# Editing an antibody against a long-chain fatty acid–CoA ligase from Halobacteriales

Target: MMNVGGENVYPAEVESLLSAHPSVRDVCVISLPHSIKGAAPVALVIADETSEEEIKQFALNNGPAYAHPRRVLFVPTLPLSGTGKIDRLAAKDIALQHFPDPL

Starting heavy (HC) and light (LC) chains, each numbered sequentially: VH: EVQLQQSGAELVRPGASVKLSCTASGFTFTYYYMHWVKQRPEQGLEWIGRIIPGNGYTEYDPSFQGKATITADTSSNTAYLELSSLTSEDTAVYYCTRSTLLYAGLMDYWGQGTSVTVSS VL: DIQMTQSPASLSASVGETVTITCRASGNINSWLAWYQQKQGKSPQLLVYNANNLADGVPSRFSGSGSGTQYSLKINSLQPEDFGSYYCQHYSNTIPLTFGGGTKLEVK

In silico complex, binder last:
């Protein structure tokens, strides 16, 4: 759970929303720092060829605006833990390396 | 500067095992995938598998399961490839290479290669 | 598995010529494709990533193109240092990662 400008956002709910997009094959949502909102969702996405703007607009059209990913990072694969599940800590490290400054 | 320093050439008998090493410097070892790639003489490149040293997660080409074991030691920044039950088909140069977690599988730096010769 | 079919297997060309090497994937790899150069007795070196981006320090006479399942590497105005072997490789989310069979580029 992250707090986005006073609203609670659950990564799993954002992931479920984005998974409904026909081009999205897999997704991991993590929180990054946001200079105004405190935190904001960022999505790491495995997709057929599409754009960040299309994914963001899909989220805005189909869910609450405060929960939409502020950034979408397309990746060829998502990191897995020793149990074979998505490693959210590694995913957050990937996102922080790519977006080191607050959003 | 990024460096991947591999262990020296190996001459081994059929049926034996060998363990190759790849020591990393110039980058944060736990933030990258480490891959192993096989190249037989006059042949192309074959991906063996990879490890995330930070959590120990491994993936292999199915054709190398049971043949190859990839490990890492984060205290020494070293990745290892162990090959078991060696045959003449295992005679090759073995490369270690890295990729970022962002572009998993994009091999941006390569070690110098380790020659393994399996001879009776 | 995604198979990478690279052609030609070998190519003879003169300095100054333009050559094109092709790579076909057996399934959509969404432009997650790299090109590597390997000179005799040396390790492979990254040339192109994400199908069309040059790695740092790679001369602009190299260019990559393609999408989906069809990809190409073009070398304009060949230089003496360009002779060697070239490999394509996918890094999509399909395991195993695979390389094309290689193209040996030799001086005519």

All structures and binding changes here are computed predictions, not measurements.

## Contacts around target Pro76 and Leu80

Problem: Which way does predicted binding move with HC tyrosine 31 to phenylalanine, tyrosine 57 to arginine and tyrosine 103 to leucine, plus LC tyrosine 91 to asparagine?

Solution: Sharply downward, with no reliable pose. HC Tyr57 originally rests on target Leu80 and Gly84, and LC Tyr91 on target Pro76. Polar replacements may forfeit that packing.

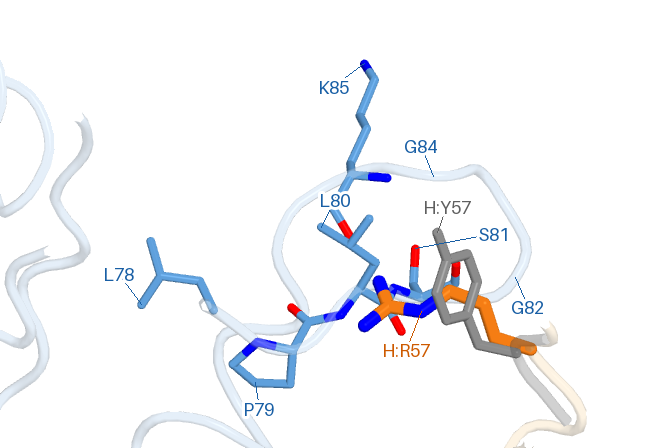
HC tyrosine 57 to arginine, overlaid on the earlier pose near target Leu80 and Gly84, with the old side chain gray, the new orange and the target blue. In every panel, a dashed line is a polar contact in that particular model; a bond that most other predictions lack is treated as absent in the text.

Problem: Is a mutant with HC asparagine 55 to histidine and alanine 104 to leucine, plus LC tryptophan 32 to lysine and asparagine 93 to glutamine, a stronger, weaker or unchanged binder?

Solution: Much weaker, as predicted, and its placement is uncertain. Lysine probably cannot replace LC Trp32's broad ring against target Phe74, Val75 and Pro76, though any edit could contribute.

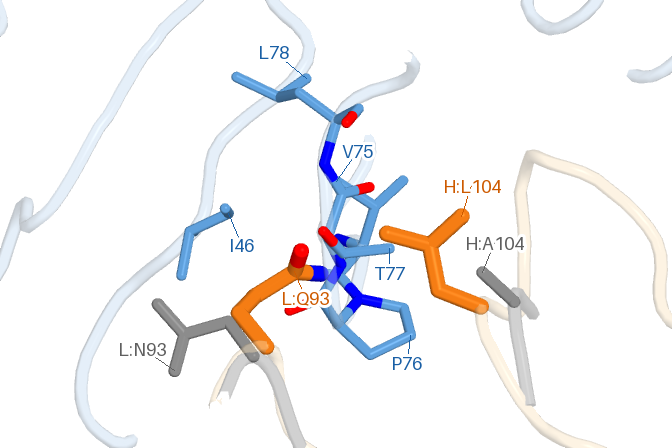
LC asparagine 93 to glutamine and HC alanine 104 to leucine, overlaid on the earlier pose near target Ile46 and Thr77.

Problem: Do HC tyrosine 103 to leucine and LC asparagine 93 to serine impair binding?

Solution: No; predicted binding is about level, and neither edit is kept. LC Ser93 trades packing on target Ile46 and Thr77 for a backbone hydrogen bond with Pro76. HC 103 still only grazes that proline.

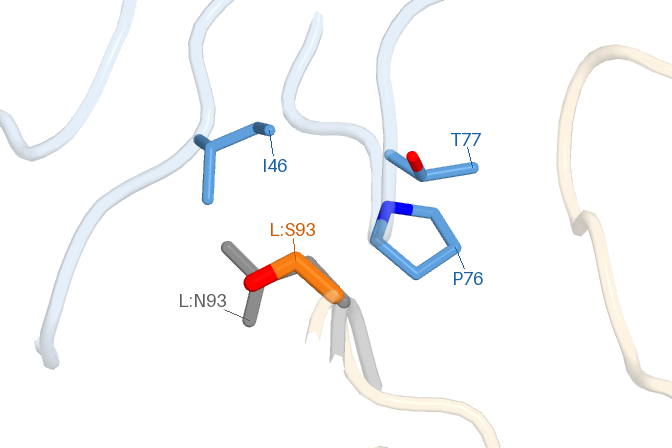
LC asparagine 93 to serine beside target Ile46, Pro76 and Thr77.

Problem: True or false: HC arginine 50 to threonine, with LC asparagine 30, tyrosine 91 and asparagine 93 each to phenylalanine, loosens binding.

Solution: True, greatly so in the prediction, which finds no dependable pose. Phenylalanine lacks the amide that LC Asn30 offers near target Glu49's backbone, and may crowd Ile46 and Thr77 from LC 93.

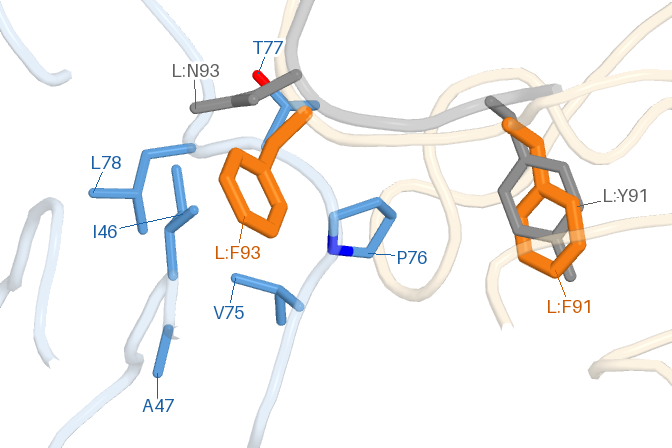
LC asparagine 93 and tyrosine 91 to phenylalanine, overlaid on the earlier pose near target Ile46, Pro76 and Thr77.

## The heavy-chain loops

Problem: Does binding get worse or better with HC tyrosine 57 to threonine and tyrosine 103 to isoleucine?

Solution: Far worse, the prediction suggests, with no settled pose. Threonine may be too short to cover target Leu80 and Gly84, but the edits are not separated.

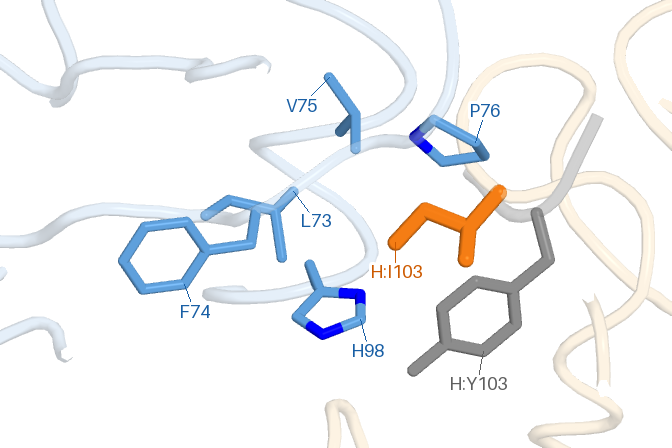
HC tyrosine 103 to isoleucine near target Val75 and Pro76.

Problem: Do HC isoleucine 52 to alanine and leucine 101 to arginine raise, lower or preserve binding?

Solution: They lower predicted binding steeply, leaving the pose unresolved. Arginine brings charge where HC Leu101 meets hydrophobic target Ile94, while alanine may lose a faint touch on Leu80.

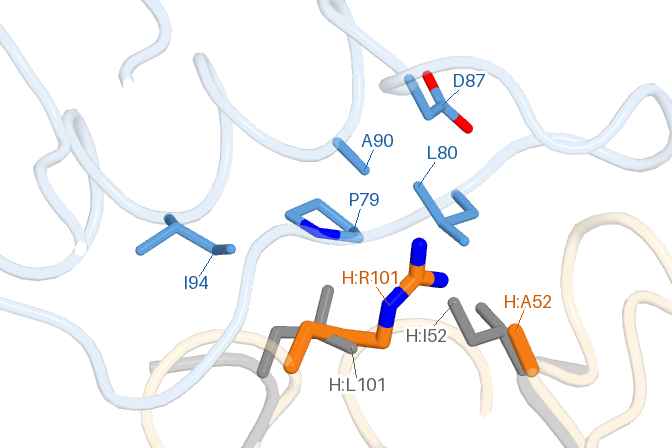
HC leucine 101 to arginine and isoleucine 52 to alanine, overlaid on the earlier pose near target Leu80 and Ile94.

Problem: In which direction do HC tyrosine 33 to tryptophan and asparagine 55 to aspartate shift binding?

Solution: Predicted binding deteriorates greatly, and no trustworthy pose emerges. HC Asn55 hydrogen-bonds to target Leu80's backbone. Aspartate has no side-chain donor and might repel nearby target Asp87. The bulkier tryptophan could also interfere.

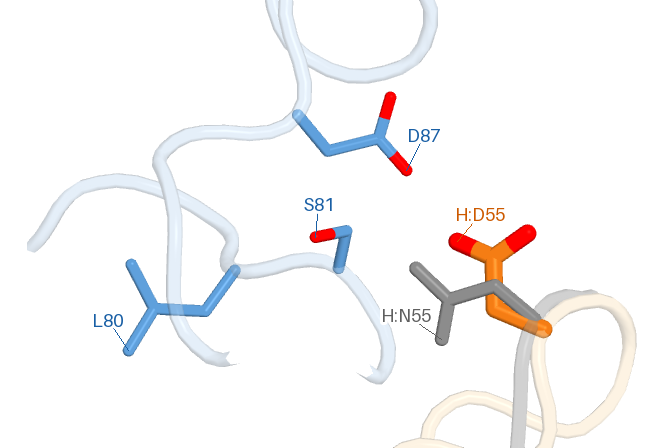
HC asparagine 55 to aspartate, overlaid on the earlier pose near target Leu80, Ser81 and Asp87.

Problem: Does HC glycine 54 to arginine give a stronger binder, a weaker one or no change?

Solution: A stronger predicted binder, now the best design so far. Neither residue holds a steady contact, so contacts do not explain the gain. Attraction toward acidic target Asp93 is one possibility.

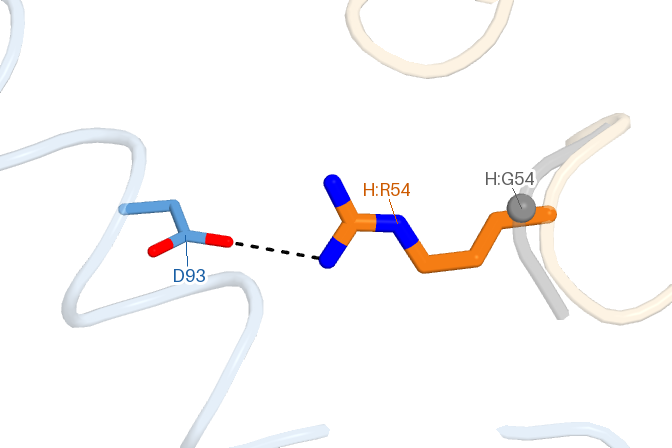
HC glycine 54 to arginine with target Asp93.

Problem: Is binding impaired by HC tyrosine 31 to asparagine, asparagine 55 to aspartate, tyrosine 57 to leucine and leucine 102 to isoleucine?

Solution: Yes, severely in the prediction, with no credible pose. Both HC 55 and 57 lose the side chains that grip the target's Leu80 loop. Isoleucine's different branching may also disturb packing on target Leu73 and Ile94.

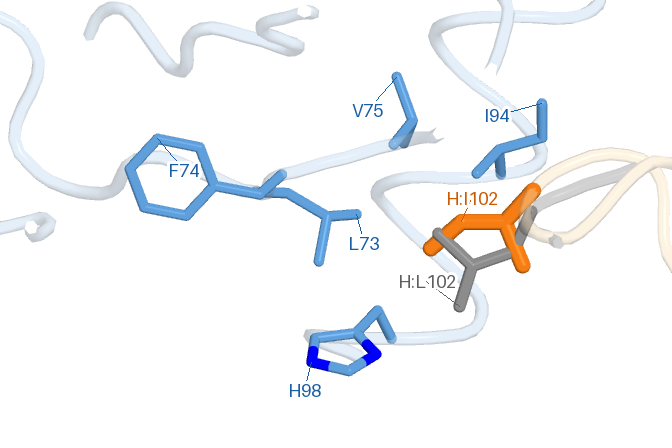
HC leucine 102 to isoleucine near target Leu73, Ile94 and His98.

## The interface rim and neighbouring contacts

Problem: True or false: HC isoleucine 52 to leucine with LC asparagine 93 to serine binds less tightly than the best design so far.

Solution: False; it is predicted to bind more tightly, and both edits carry forward. LC Ser93 keeps target Ile46, gives up Thr77 and bonds backbone to backbone with Pro76. HC Leu52 brushes target Pro79 as well as Leu80. HC Arg54 now lies against target Ala90, and HC Asn55 hydrogen-bonds to Asp87. The serine appeared earlier in a neutral mutant, so neither edit earns sole credit.

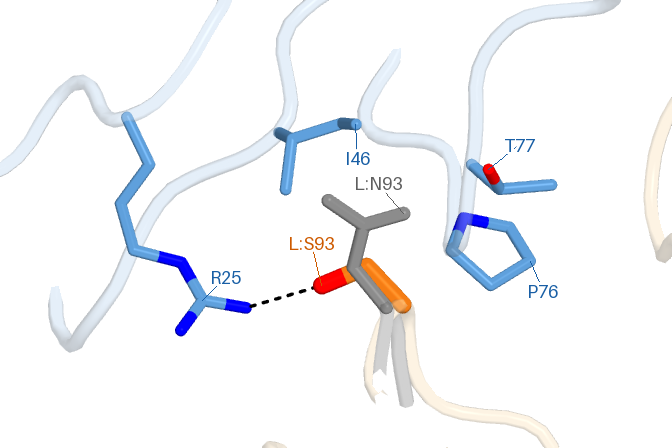
LC asparagine 93 to serine near target Ile46, Pro76 and Thr77.

Problem: Is binding better or worse with HC tyrosine 103 to asparagine and LC isoleucine 95 to leucine?

Solution: Worse, according to the prediction. HC 103 still skims target Pro76 and LC 95 has no lasting contact, leaving the drop unexplained.

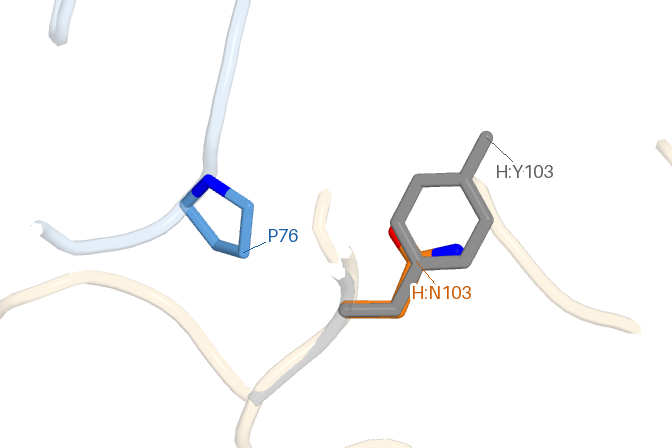
HC tyrosine 103 to asparagine beside target Pro76.

Problem: Does HC tyrosine 103 to phenylalanine alone raise, lower or preserve binding?

Solution: It lowers predicted binding. Only a hydroxyl is removed, and the light touch on target Pro76 persists, so the contacts offer no reason.

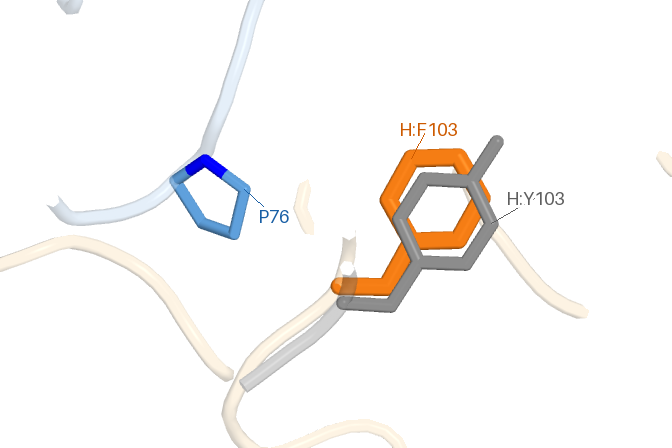
HC tyrosine 103 to phenylalanine beside target Pro76.

Problem: Which way does binding go with HC tyrosine 31 to arginine and leucine 106 to alanine, plus LC asparagine 53 to threonine and serine 92 to threonine?

Solution: Upward in the prediction, and all four edits are kept. HC Tyr31 only grazed target Gln97, whereas Arg31 forms a salt bridge with Asp93, which HC Arg54 relinquishes. LC Ser93 gains packing on target Thr77. The other edited positions contact little or nothing, so the new bridge is a plausible but unisolated cause.

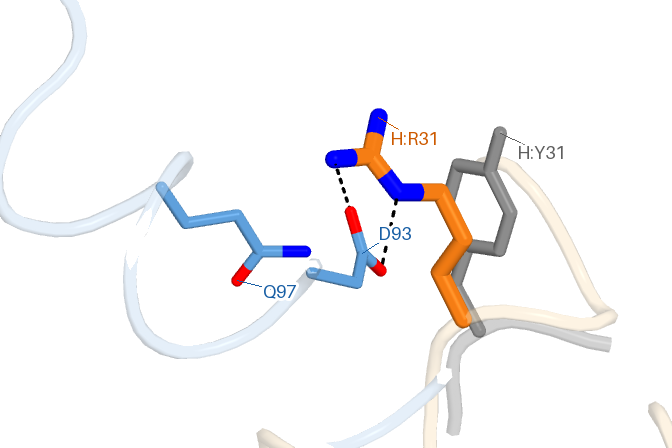
HC tyrosine 31 to arginine with target Asp93 and Gln97.

Problem: On this background, do HC tyrosine 103 to asparagine and LC isoleucine 95 to leucine give stronger, weaker or unchanged binding?

Solution: Roughly unchanged predicted binding, and the pair is not kept. HC 103 again just brushes target Pro76. The earlier penalty may depend on the surrounding sequence.

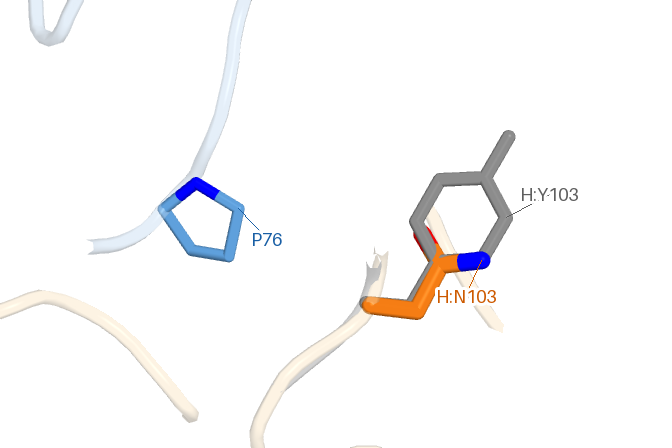
HC tyrosine 103 to asparagine next to target Pro76.

Problem: Do HC arginine 31 to asparagine and leucine 101 to valine, plus LC asparagine 28 to histidine and asparagine 30 to tyrosine, impair binding?

Solution: Yes, predicted binding falls heavily and the pose becomes uncertain. Asparagine cannot form a salt bridge with target Asp93, valine has less reach toward Ile94, and tyrosine may fit poorly against Asp48 and Glu49.

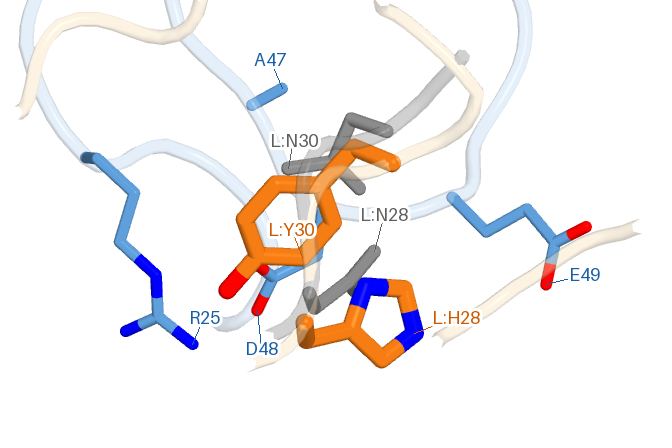
LC asparagine 30 to tyrosine and asparagine 28 to histidine near target Asp48 and Glu49.

Problem: True or false: HC tyrosine 33 to lysine, arginine 50 to glutamine, leucine 52 to glutamate and leucine 101 to glycine weaken binding.

Solution: True, by a wide predicted margin, without a reliable pose. Glycine removes the side chain that meets target Ile94, and the new charges may suit nonpolar target Pro79 and Leu80 poorly.

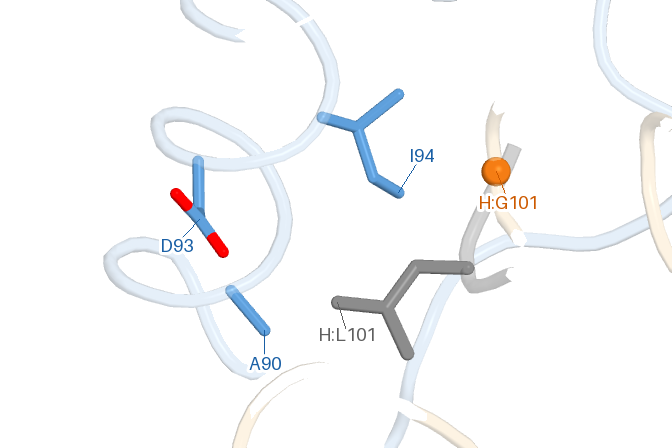
HC leucine 101 to glycine, overlaid on the earlier pose near target Ala90, Asp93 and Ile94.

Problem: Does binding get worse or better with HC threonine 100 to serine and tyrosine 103 to asparagine, plus LC serine 31 to lysine and threonine 94 to isoleucine?

Solution: Most likely neither, by prediction, and the edits are dropped. These positions make little or no contact before or after, though HC Arg54 loses its salt bridge with target Asp87.

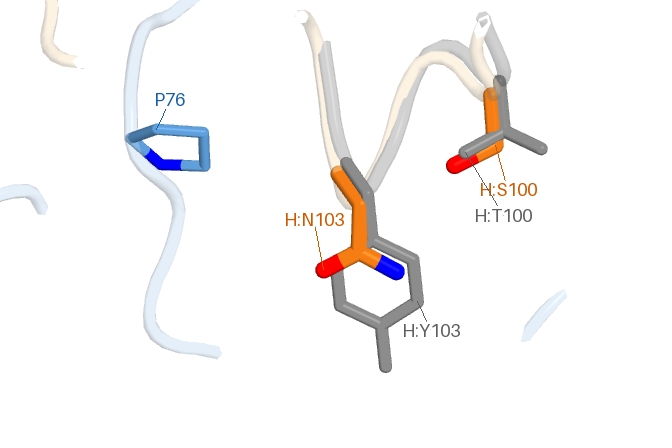
HC tyrosine 103 to asparagine and threonine 100 to serine, with target Pro76.

## The whole interface

The best design carries HC Arg31, Leu52, Arg54 and Ala106 with LC Thr53, Thr92 and Ser93. It is predicted to bind far better than the start, with a confidently modelled interface.

Its sequence: VH: EVQLQQSGAELVRPGASVKLSCTASGFTFTRYYMHWVKQRPEQGLEWIGRILPRNGYTEYDPSFQGKATITADTSSNTAYLELSSLTSEDTAVYYCTRSTLLYAGAMDYWGQGTSVTVSS VL: DIQMTQSPASLSASVGETVTITCRASGNINSWLAWYQQKQGKSPQLLVYNANTLADGVPSRFSGSGSGTQYSLKINSLQPEDFGSYYCQHYTSTIPLTFGGGTKLEVK

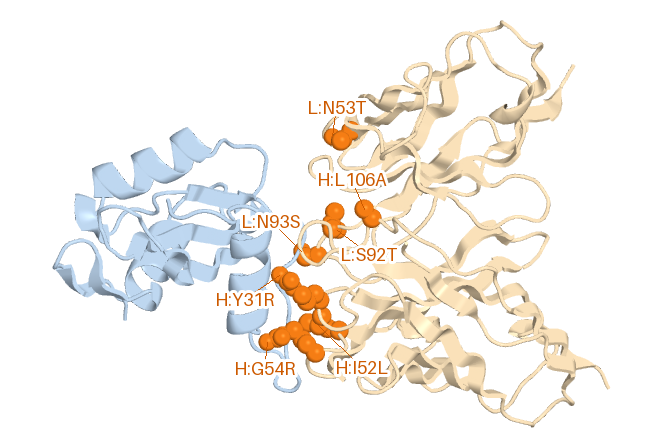
The final complex, with the target pale blue, the binder pale orange and changed side chains as orange spheres.

The predictions favor arginines at HC 31 and 54, facing target Asp93 and Asp87, and leucines at HC 101 and 102 against the hydrophobic patch around target Ile94 and Leu73. Along the target's Leu80 loop, they favor a hydrogen-bonding asparagine at HC 55 and a tyrosine ring at HC 57.

On the light chain, they favor aromatic Trp32 and Tyr91 over the target's Phe74 to Pro76 stretch, small Ser93 beside Pro76 and Thr77, and polar Asn30 at Asp48 and Glu49.

They argue against shrinking or charging the packing residues, adding acids at HC 52 or 55, and placing bulky rings at LC 30 or 93. These cautions come from combined edits, so each one is an inference.